Designing a nanobody against a bacterial ATP-binding protein

The site on this bacterial ATP-binding protein poses a mixed chemical problem. Its helices display acidic side chains beside leucines and isoleucines, so a nanobody must cover greasy surface while leaving nearby charges with partners or water. Structures and binding outcomes alike are computer predictions here, not measurements.

Target sequence: MHILKIKSEITNISQVESLIDNVCADLNISEDLYGNILIAVTEAANNAIVHGNAQNADKGVEFIVDRLNNELVFSVTDEGNGFDYDQLPDPTAPENIEKPDGRGIFLMKNLSDKIEFLENGSKVNITFALHE

Starting nanobody: QVQLVESGGALVQPGGSLRLSCAASGRSFSSLYRRWYRQAPGKEREWVAYINFLYDFTLYEDSVKGRFTISRDDARNTVYLQMNSLKPEDTAVYYCAAYVLEGGKVKTYWGQGTQVTVSS

Predicted starting complex, target first:
Amino acid sequence: MHILKIKSEITNISQVESLIDNVCADLNISEDLYGNILIAVTEAANNAIVHGNAQNADKGVEFIVDRLNNELVFSVTDEGNGFDYDQLPDPTAPENIEKPDGRGIFLMKNLSDKIEFLENGSKVNITFALHE
Amino acid sequence: QVQLVESGGALVQPGGSLRLSCAASGRSFSSLYRRWYRQAPGKEREWVAYINFLYDFTLYEDSVKGRFTISRDDARNTVYLQMNSLKPEDTAVYYCAAYVLEGGKVKTYWGQGTQVTVSS
């Protein structure tokens, strides 16, 4: 289990990039799964900073990475008021894929094996199946 | 199919500068991400710099912040890494990776690498 807390500044996503590389190296993740994790979790970090915390440096984003058997779960929690992801436009529609909000949700959903939005959208769990 | 070719690696003295290029063919660069990695002999490959084509921001590993700059030239399908104030610990093979959305999944493409050597 790994825990990382960052302030809500875009440049601090570099710490998330390093966390992902370390976790994937420790678990010998395949190159294709690594790419899916990198992009999905980076999008979750960007959403938490920009949309969750509105880039308020006094608010943090917490990353918890845990492995349960053959699953790897990234939990991303912001300190915002939450967001109702059920009311967003269909992220798979072509016109919504070109918008920043629609692309981020589309990537997280399509690159992971399971995604859960919790605490009114201020927490997301992103699950990747490990093929062992 | 994306092919990546890195160039610009050389032998330079400490404090010198180099500009690496990562030229791609086959696919548009308007897709997702480009990353520079490096690998020194006997060490694990590590990321160096990252450009996000979706939101147009850049990130740098802490050891290169302020010294390295990643940029793009869409007309030439090329990403650059400007390396200033080079140090002996920057000696490595530098690799470019492209992350492309194919069939709803990310496919990663790697170049063959370019050698950078910093020594007096």

Numbering runs sequentially along each chain, without an antibody scheme. Each variant mutates the running best, initially the starting nanobody, and is compared with it.

1. Q: Would the L32W, R35G, Y55M variant outcompete the running best for the target? A: No, it is predicted to lose badly. Before mutation, binder Leu32 rests on target Ile39, binder Arg35 forms salt bridges with target Glu17 and Asp21, and binder Tyr55 hydrogen-bonds to target Glu43. The variant cannot be placed reliably. Depriving those acids of partners may be costly, but no single mutation can be blamed.

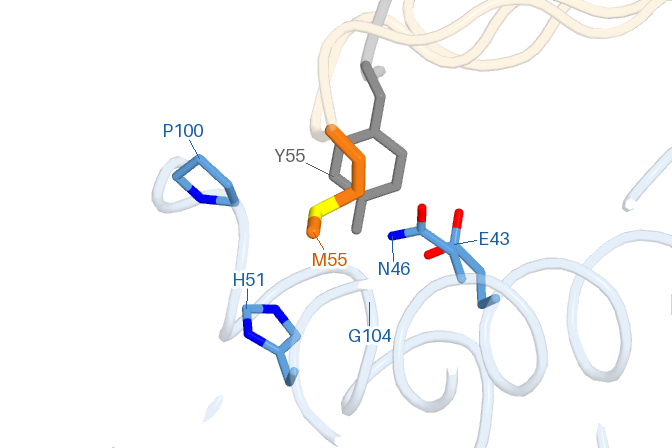
Y55M is shown with the old side chain gray, the new one orange, and target residues including Glu43, Asn46 and Pro100 blue. In every panel, a dashed line is a polar contact in that particular model; the description keeps to bonds found in a majority of the models.

2. Q: Does L32D strengthen or weaken the complex? A: It weakens the modelled complex greatly. Binder Leu32, in CDR1, lies against target Ile39, and with aspartate there no dependable binding mode emerges. A carboxylate probably pays heavily for shedding water beside a hydrocarbon that offers nothing in return.

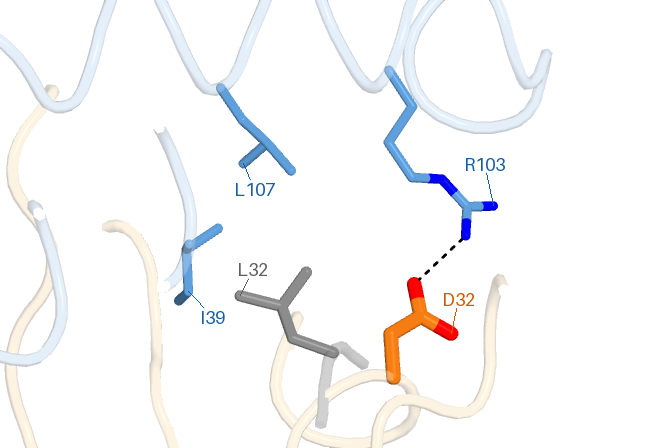
L32D appears with target Ile39, Arg103 and Leu107.

3. Q: Good or bad for binding: Y50R, L54Q and K105D? A: Bad, by prediction. In CDR2, Tyr50 only grazes target Glu17 and Thr42, while Leu54 leans on target Arg103. In CDR3, Lys105 hydrogen-bonds to the backbone of target Asn110. The new contacts are uncertain, although aspartate could not replace lysine as a hydrogen-bond donor, which may contribute.

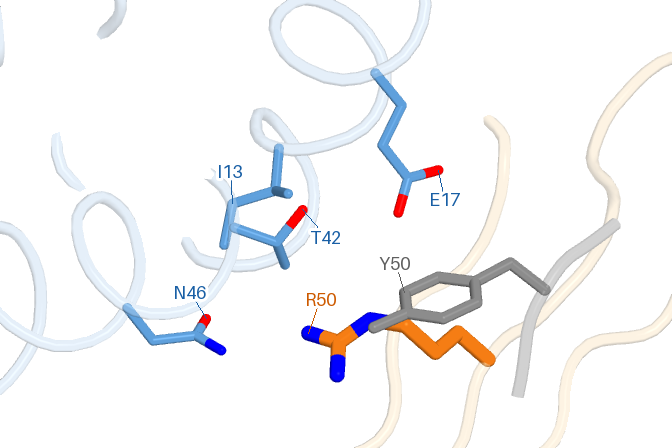
Y50R appears with target Ile13, Glu17, Thr42 and Asn46.

4. Q: Would S31I hurt the binder's grip on the target? A: No, it is expected to improve it. Neither serine nor isoleucine at this CDR1 position touches the target consistently, and binder Tyr99 loses its packing against target Ile39, so the contacts do not explain the gain. S31I is carried into the running best.

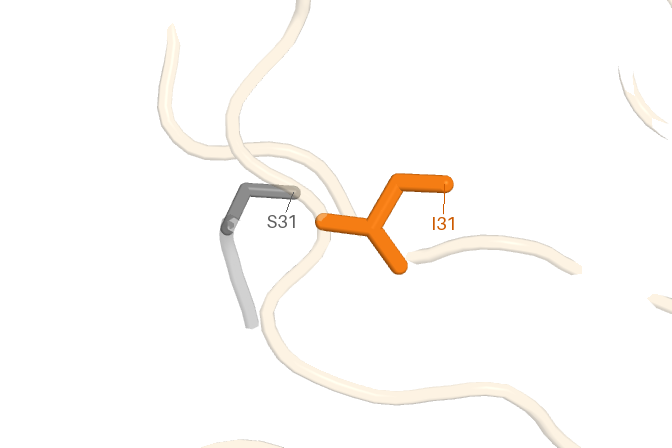
S31I is shown with no target residue near enough to draw.

5. Q: Do Y50H, G104L and V106Y together bring a gain of affinity? A: No, predicted affinity falls sharply. Binder Tyr50 now packs against target Glu17, and CDR3's Gly104 skims target Asn110 and Leu111. Binder Val106 nestles among target Gly35, Ile39 and Leu111, its backbone hydrogen-bonded to target Asn36. Larger side chains may crowd this loop, but there is no trustworthy structure to confirm it.

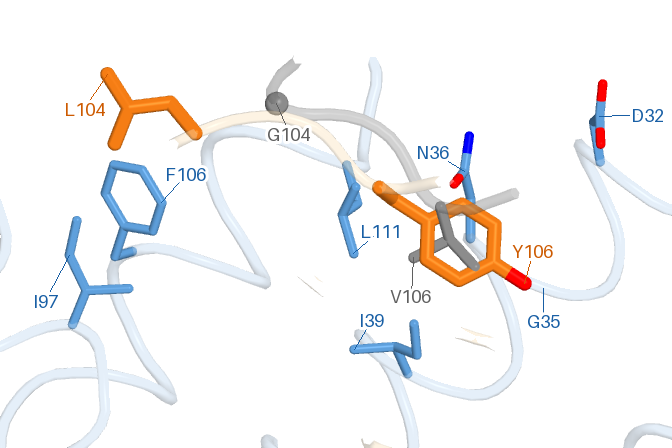
V106Y and G104L appear with target Gly35, Asn36, Ile39 and Leu111.

6. Q: Which tag fits the L54V, Y55L, L59F variant: better, worse or tie? A: Worse, by a wide computed margin. Binder Leu54 contacts target Arg103, and binder Leu59 covers target Thr11, Ile13 and Ser14. Binder Tyr55 hydrogen-bonds to target Glu43 and the backbone of target Pro100. Leucine's side chain cannot make those bonds, one possible reason why this altered CDR2 finds no convincing fit.

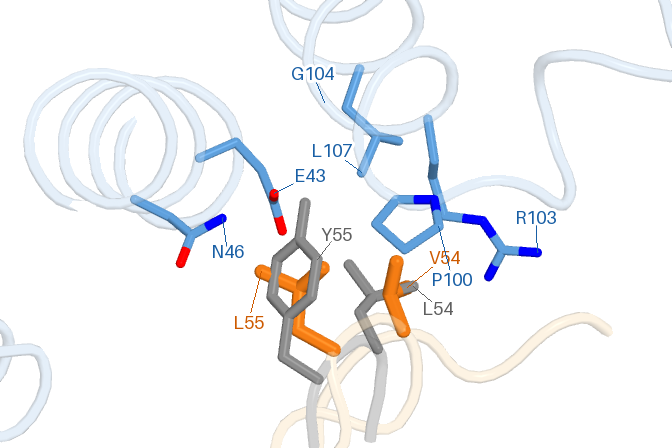
Y55L and L54V appear with target Glu43, Asn46, Pro100 and Arg103.

7. Q: Would the L54I, Y55R, Y99F variant outcompete the running best? A: Yes, it is predicted to win by a large margin. Binder Arg55 gives up tyrosine's contacts with target Pro100 but forms a salt bridge with target Glu43, hydrogen-bonds to target Asn47 and still lies along target Asn46. Binder position 54 shifts from target Arg103 to Glu43, while binder Phe99 keeps tyrosine's packing against target Tyr34, Gly35 and Leu38. Elsewhere, binder Phe57 gains target Asn46, and binder Trp47 and Leu59 lose target Asp21 and Ser14, respectively. The new charge pair is an attractive explanation, though its effect is not isolated. All three mutations join S31I in the running best.

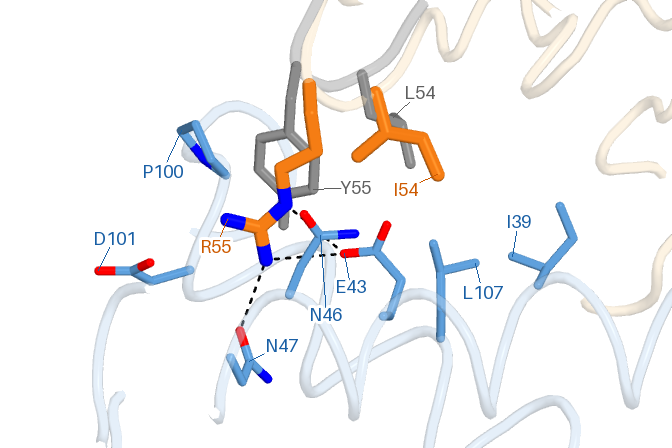
Y55R and L54I appear with target Glu43, Asn46, Asn47 and Pro100.

8. Q: Do Y33V, L101F and T108I strengthen or weaken the complex? A: They are predicted to weaken it severely. CDR1's Tyr33 spreads across target Leu38, Ile39 and Thr42. In CDR3, Leu101 meets target Leu107, and binder Thr108 brushes target Glu31 and Gly35. The variant's placement is unresolved, so lost coverage in CDR1 and crowding in CDR3 are both possible causes.

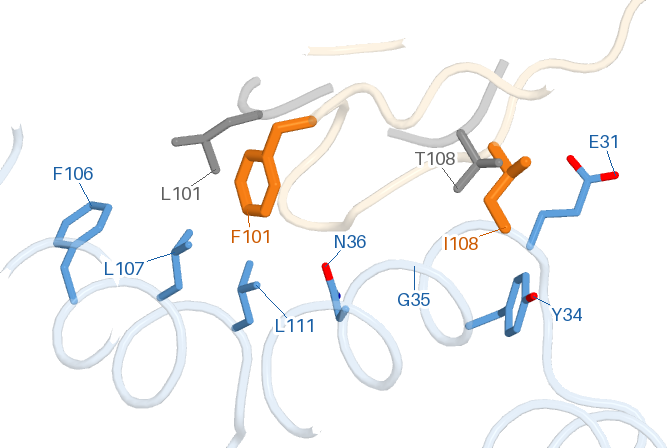
L101F and T108I are overlaid on the earlier design's pose, with target Glu31, Gly35 and Leu107.

9. Q: Good or bad for binding: L32W, I54R and K105H? A: Very bad, in the prediction. Binder Leu32 and Ile54 pack against target Ile39 and Glu43, respectively, and binder Lys105 bonds to the backbone of target Asn110. No clear arrangement survives the mutations. Tryptophan may be too bulky, and placing another arginine near an acid does not rescue the combination.

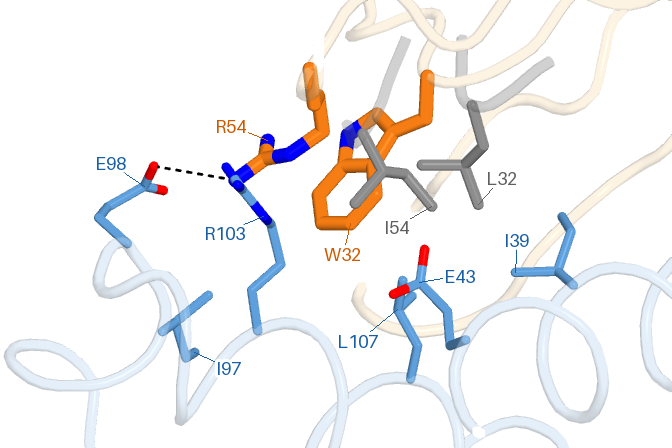
I54R and L32W appear with target Ile39, Glu43, Arg103 and Leu107.

10. Q: Would Y33V alone hurt the binder's grip? A: Yes, modelled binding becomes much weaker. Binder Tyr33 covers target Leu38, Ile39 and Thr42, and the valine variant has no reliable fit. Valine is hydrophobic but probably too short to replace the ring. This mutation could by itself account for the loss in variant 8.

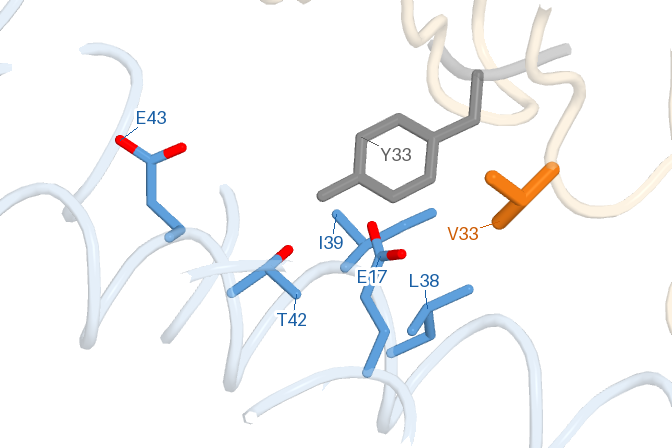
Y33V appears with target Leu38, Ile39, Thr42 and Glu43.

11. Q: Is F57L a gain-of-affinity mutation? A: No, computed affinity is about unchanged. In CDR2, leucine keeps phenylalanine's contact with target Ile10 but loses target Asn46. Meanwhile, binder Leu32 reaches target Leu107, and binder Tyr33 and Asn52 gain hydrogen bonds to target Glu43. These shifts may offset one another. The running best keeps Phe57.

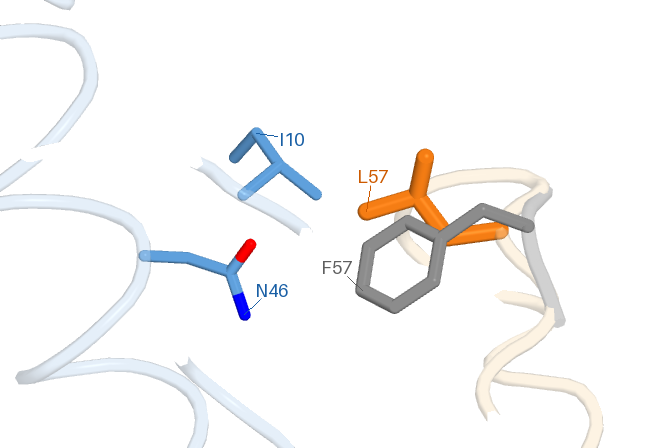
F57L appears with target Ile10 and Asn46.

12. Q: Is the L32G, R35Y, F99L variant better, worse or tied? A: It is predicted to be far worse. Glycine removes the side chain that meets target Ile39, tyrosine lacks the charge that pairs with target Glu17 and Asp21, and leucine replaces the ring lying on target Tyr34, Gly35 and Leu38. Any of these could matter, and the new contacts cannot be assigned with confidence.

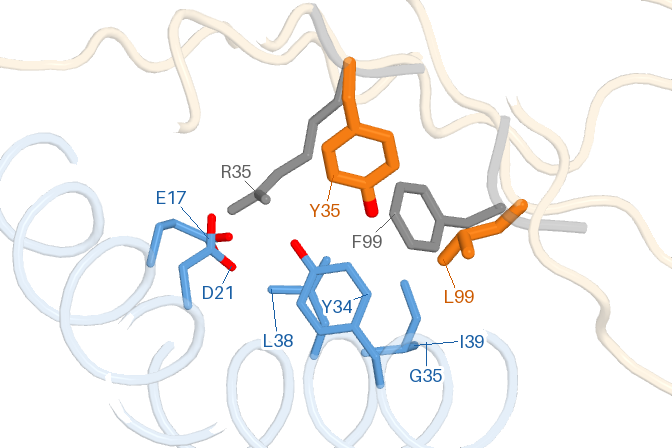
R35Y and F99L are overlaid on the earlier design's pose, with target Glu17, Asp21, Tyr34 and Leu38.

13. Q: Would the Y33I, F57D, V106S variant outcompete the running best? A: No, it is expected to lose heavily. Binder Ile33 keeps target Ile39 but not Leu38 or Thr42, and binder Asp57 lets go of target Ile10 and Asn46. Binder Ser106 trades valine's packing for added hydrogen bonds to target Asn36 and the backbone of target Asp32. Binder Thr108 gains contacts with target Glu31 and Asp32, but binder Trp47, Tyr50 and Ile54 lose interactions with target Ser18, Glu17 and Glu43, respectively. The added polar bonds apparently cannot repay these losses.

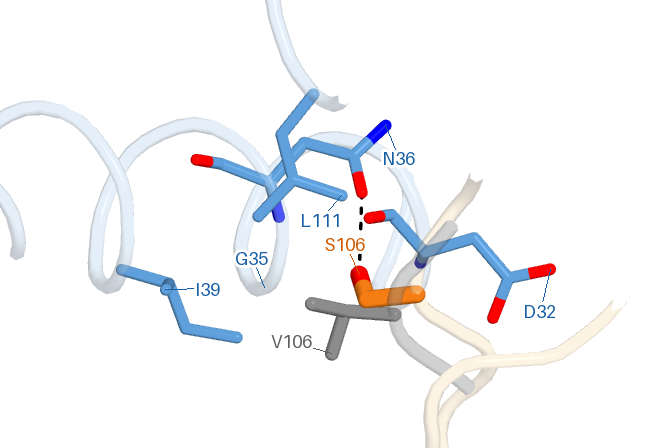
V106S appears with target Asp32, Asn36, Ile39 and Leu111.

14. Q: Do Y33V, F57Y and G104N strengthen or weaken the complex? A: They greatly weaken the computed complex. The binder loses its ring over target Leu38, Ile39 and Thr42, adds a hydroxyl to the ring by target Ile10, and gains a side chain near target Asn110 and Leu111. The resulting geometry is uncertain. Y33V is damaging alone, so this says little about its companions.

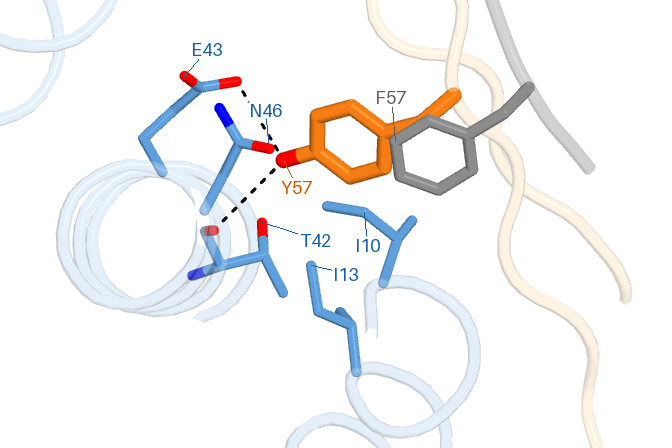
F57Y appears with target Ile10, Ile13 and Asn46.

15. Q: Good or bad for binding: L32Y, R55V and G104L? A: The prediction is very bad. Valine cannot reproduce binder Arg55's salt bridge to target Glu43 or its hydrogen bond to target Asn47. The other mutations add bulk beside target Ile39 and near target Asn110 and Leu111. With no settled binding mode, lost charge pairing and crowding remain inferences.

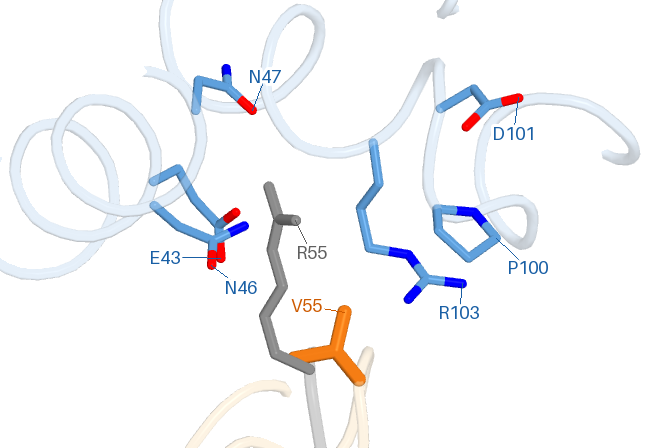
R55V appears with target Glu43, Asn46 and Asn47.

16. Q: Would the Y33V, F57Y, T108I variant hurt the binder's grip? A: Yes, predicted binding drops steeply. In the running best, Tyr33 covers the patch around target Ile39, binder Phe57 meets target Ile10 and Asn46, and binder Thr108 lightly touches target Glu31 and Gly35. The variant yields no dependable contacts, and losing the Tyr33 ring is again a plausible cause.

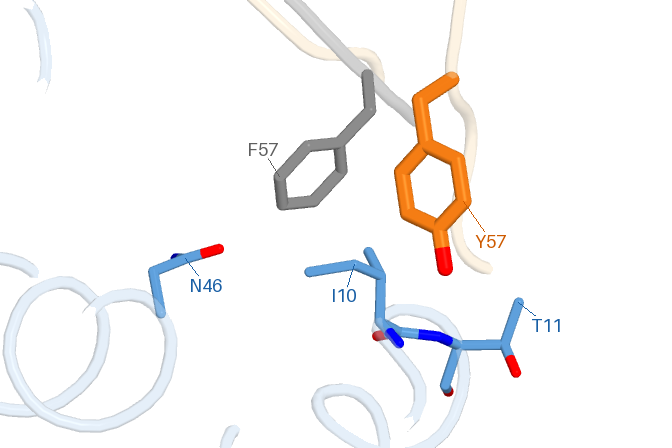
F57Y is overlaid on the earlier design's pose, with target Ile10, Thr11 and Asn46.

The best design overall carries S31I, L54I, Y55R and Y99F. It is predicted to bind far better than the starting nanobody, through a confidently modelled interface.

Final sequence: QVQLVESGGALVQPGGSLRLSCAASGRSFSILYRRWYRQAPGKEREWVAYINFIRDFTLYEDSVKGRFTISRDDARNTVYLQMNSLKPEDTAVYYCAAFVLEGGKVKTYWGQGTQVTVSS

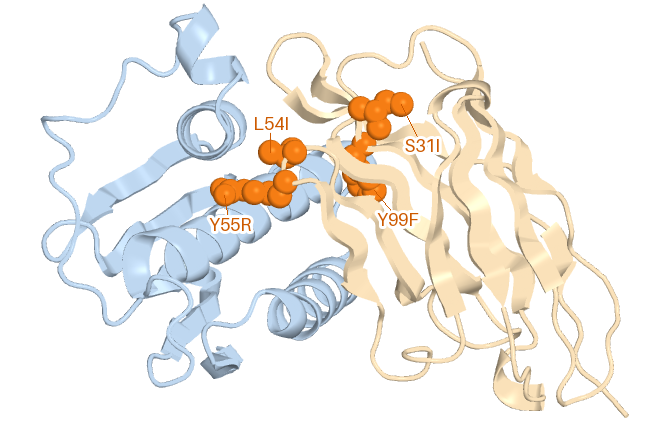
The whole final complex shows the target in pale blue, the binder in pale orange, and side chains that differ from the start as orange spheres.

For this target, the predictions favor a binder that covers the hydrophobic surface around target Leu38 and Ile39. That means leucine at binder position 32 and a large ring at 33, the choices best supported by single mutations, alongside an aromatic at 99 and compact, nonpolar valine at 106. Binder position 57 accepts phenylalanine or leucine against target Ile10, and isoleucine is favored at binder position 31 for reasons the contacts do not reveal.

The favored design also answers the flanking acids with positive charge: binder Arg35 faces target Glu17 and Asp21, and binder Arg55, beside Ile54, faces target Glu43. The predictions argue against aspartate at binder position 32 and valine at 33. Less directly, because those mutations come only in combinations, they discourage removing either arginine, adding bulk at 32, 104 or 106, and exchanging nonpolar packing for small polar side chains.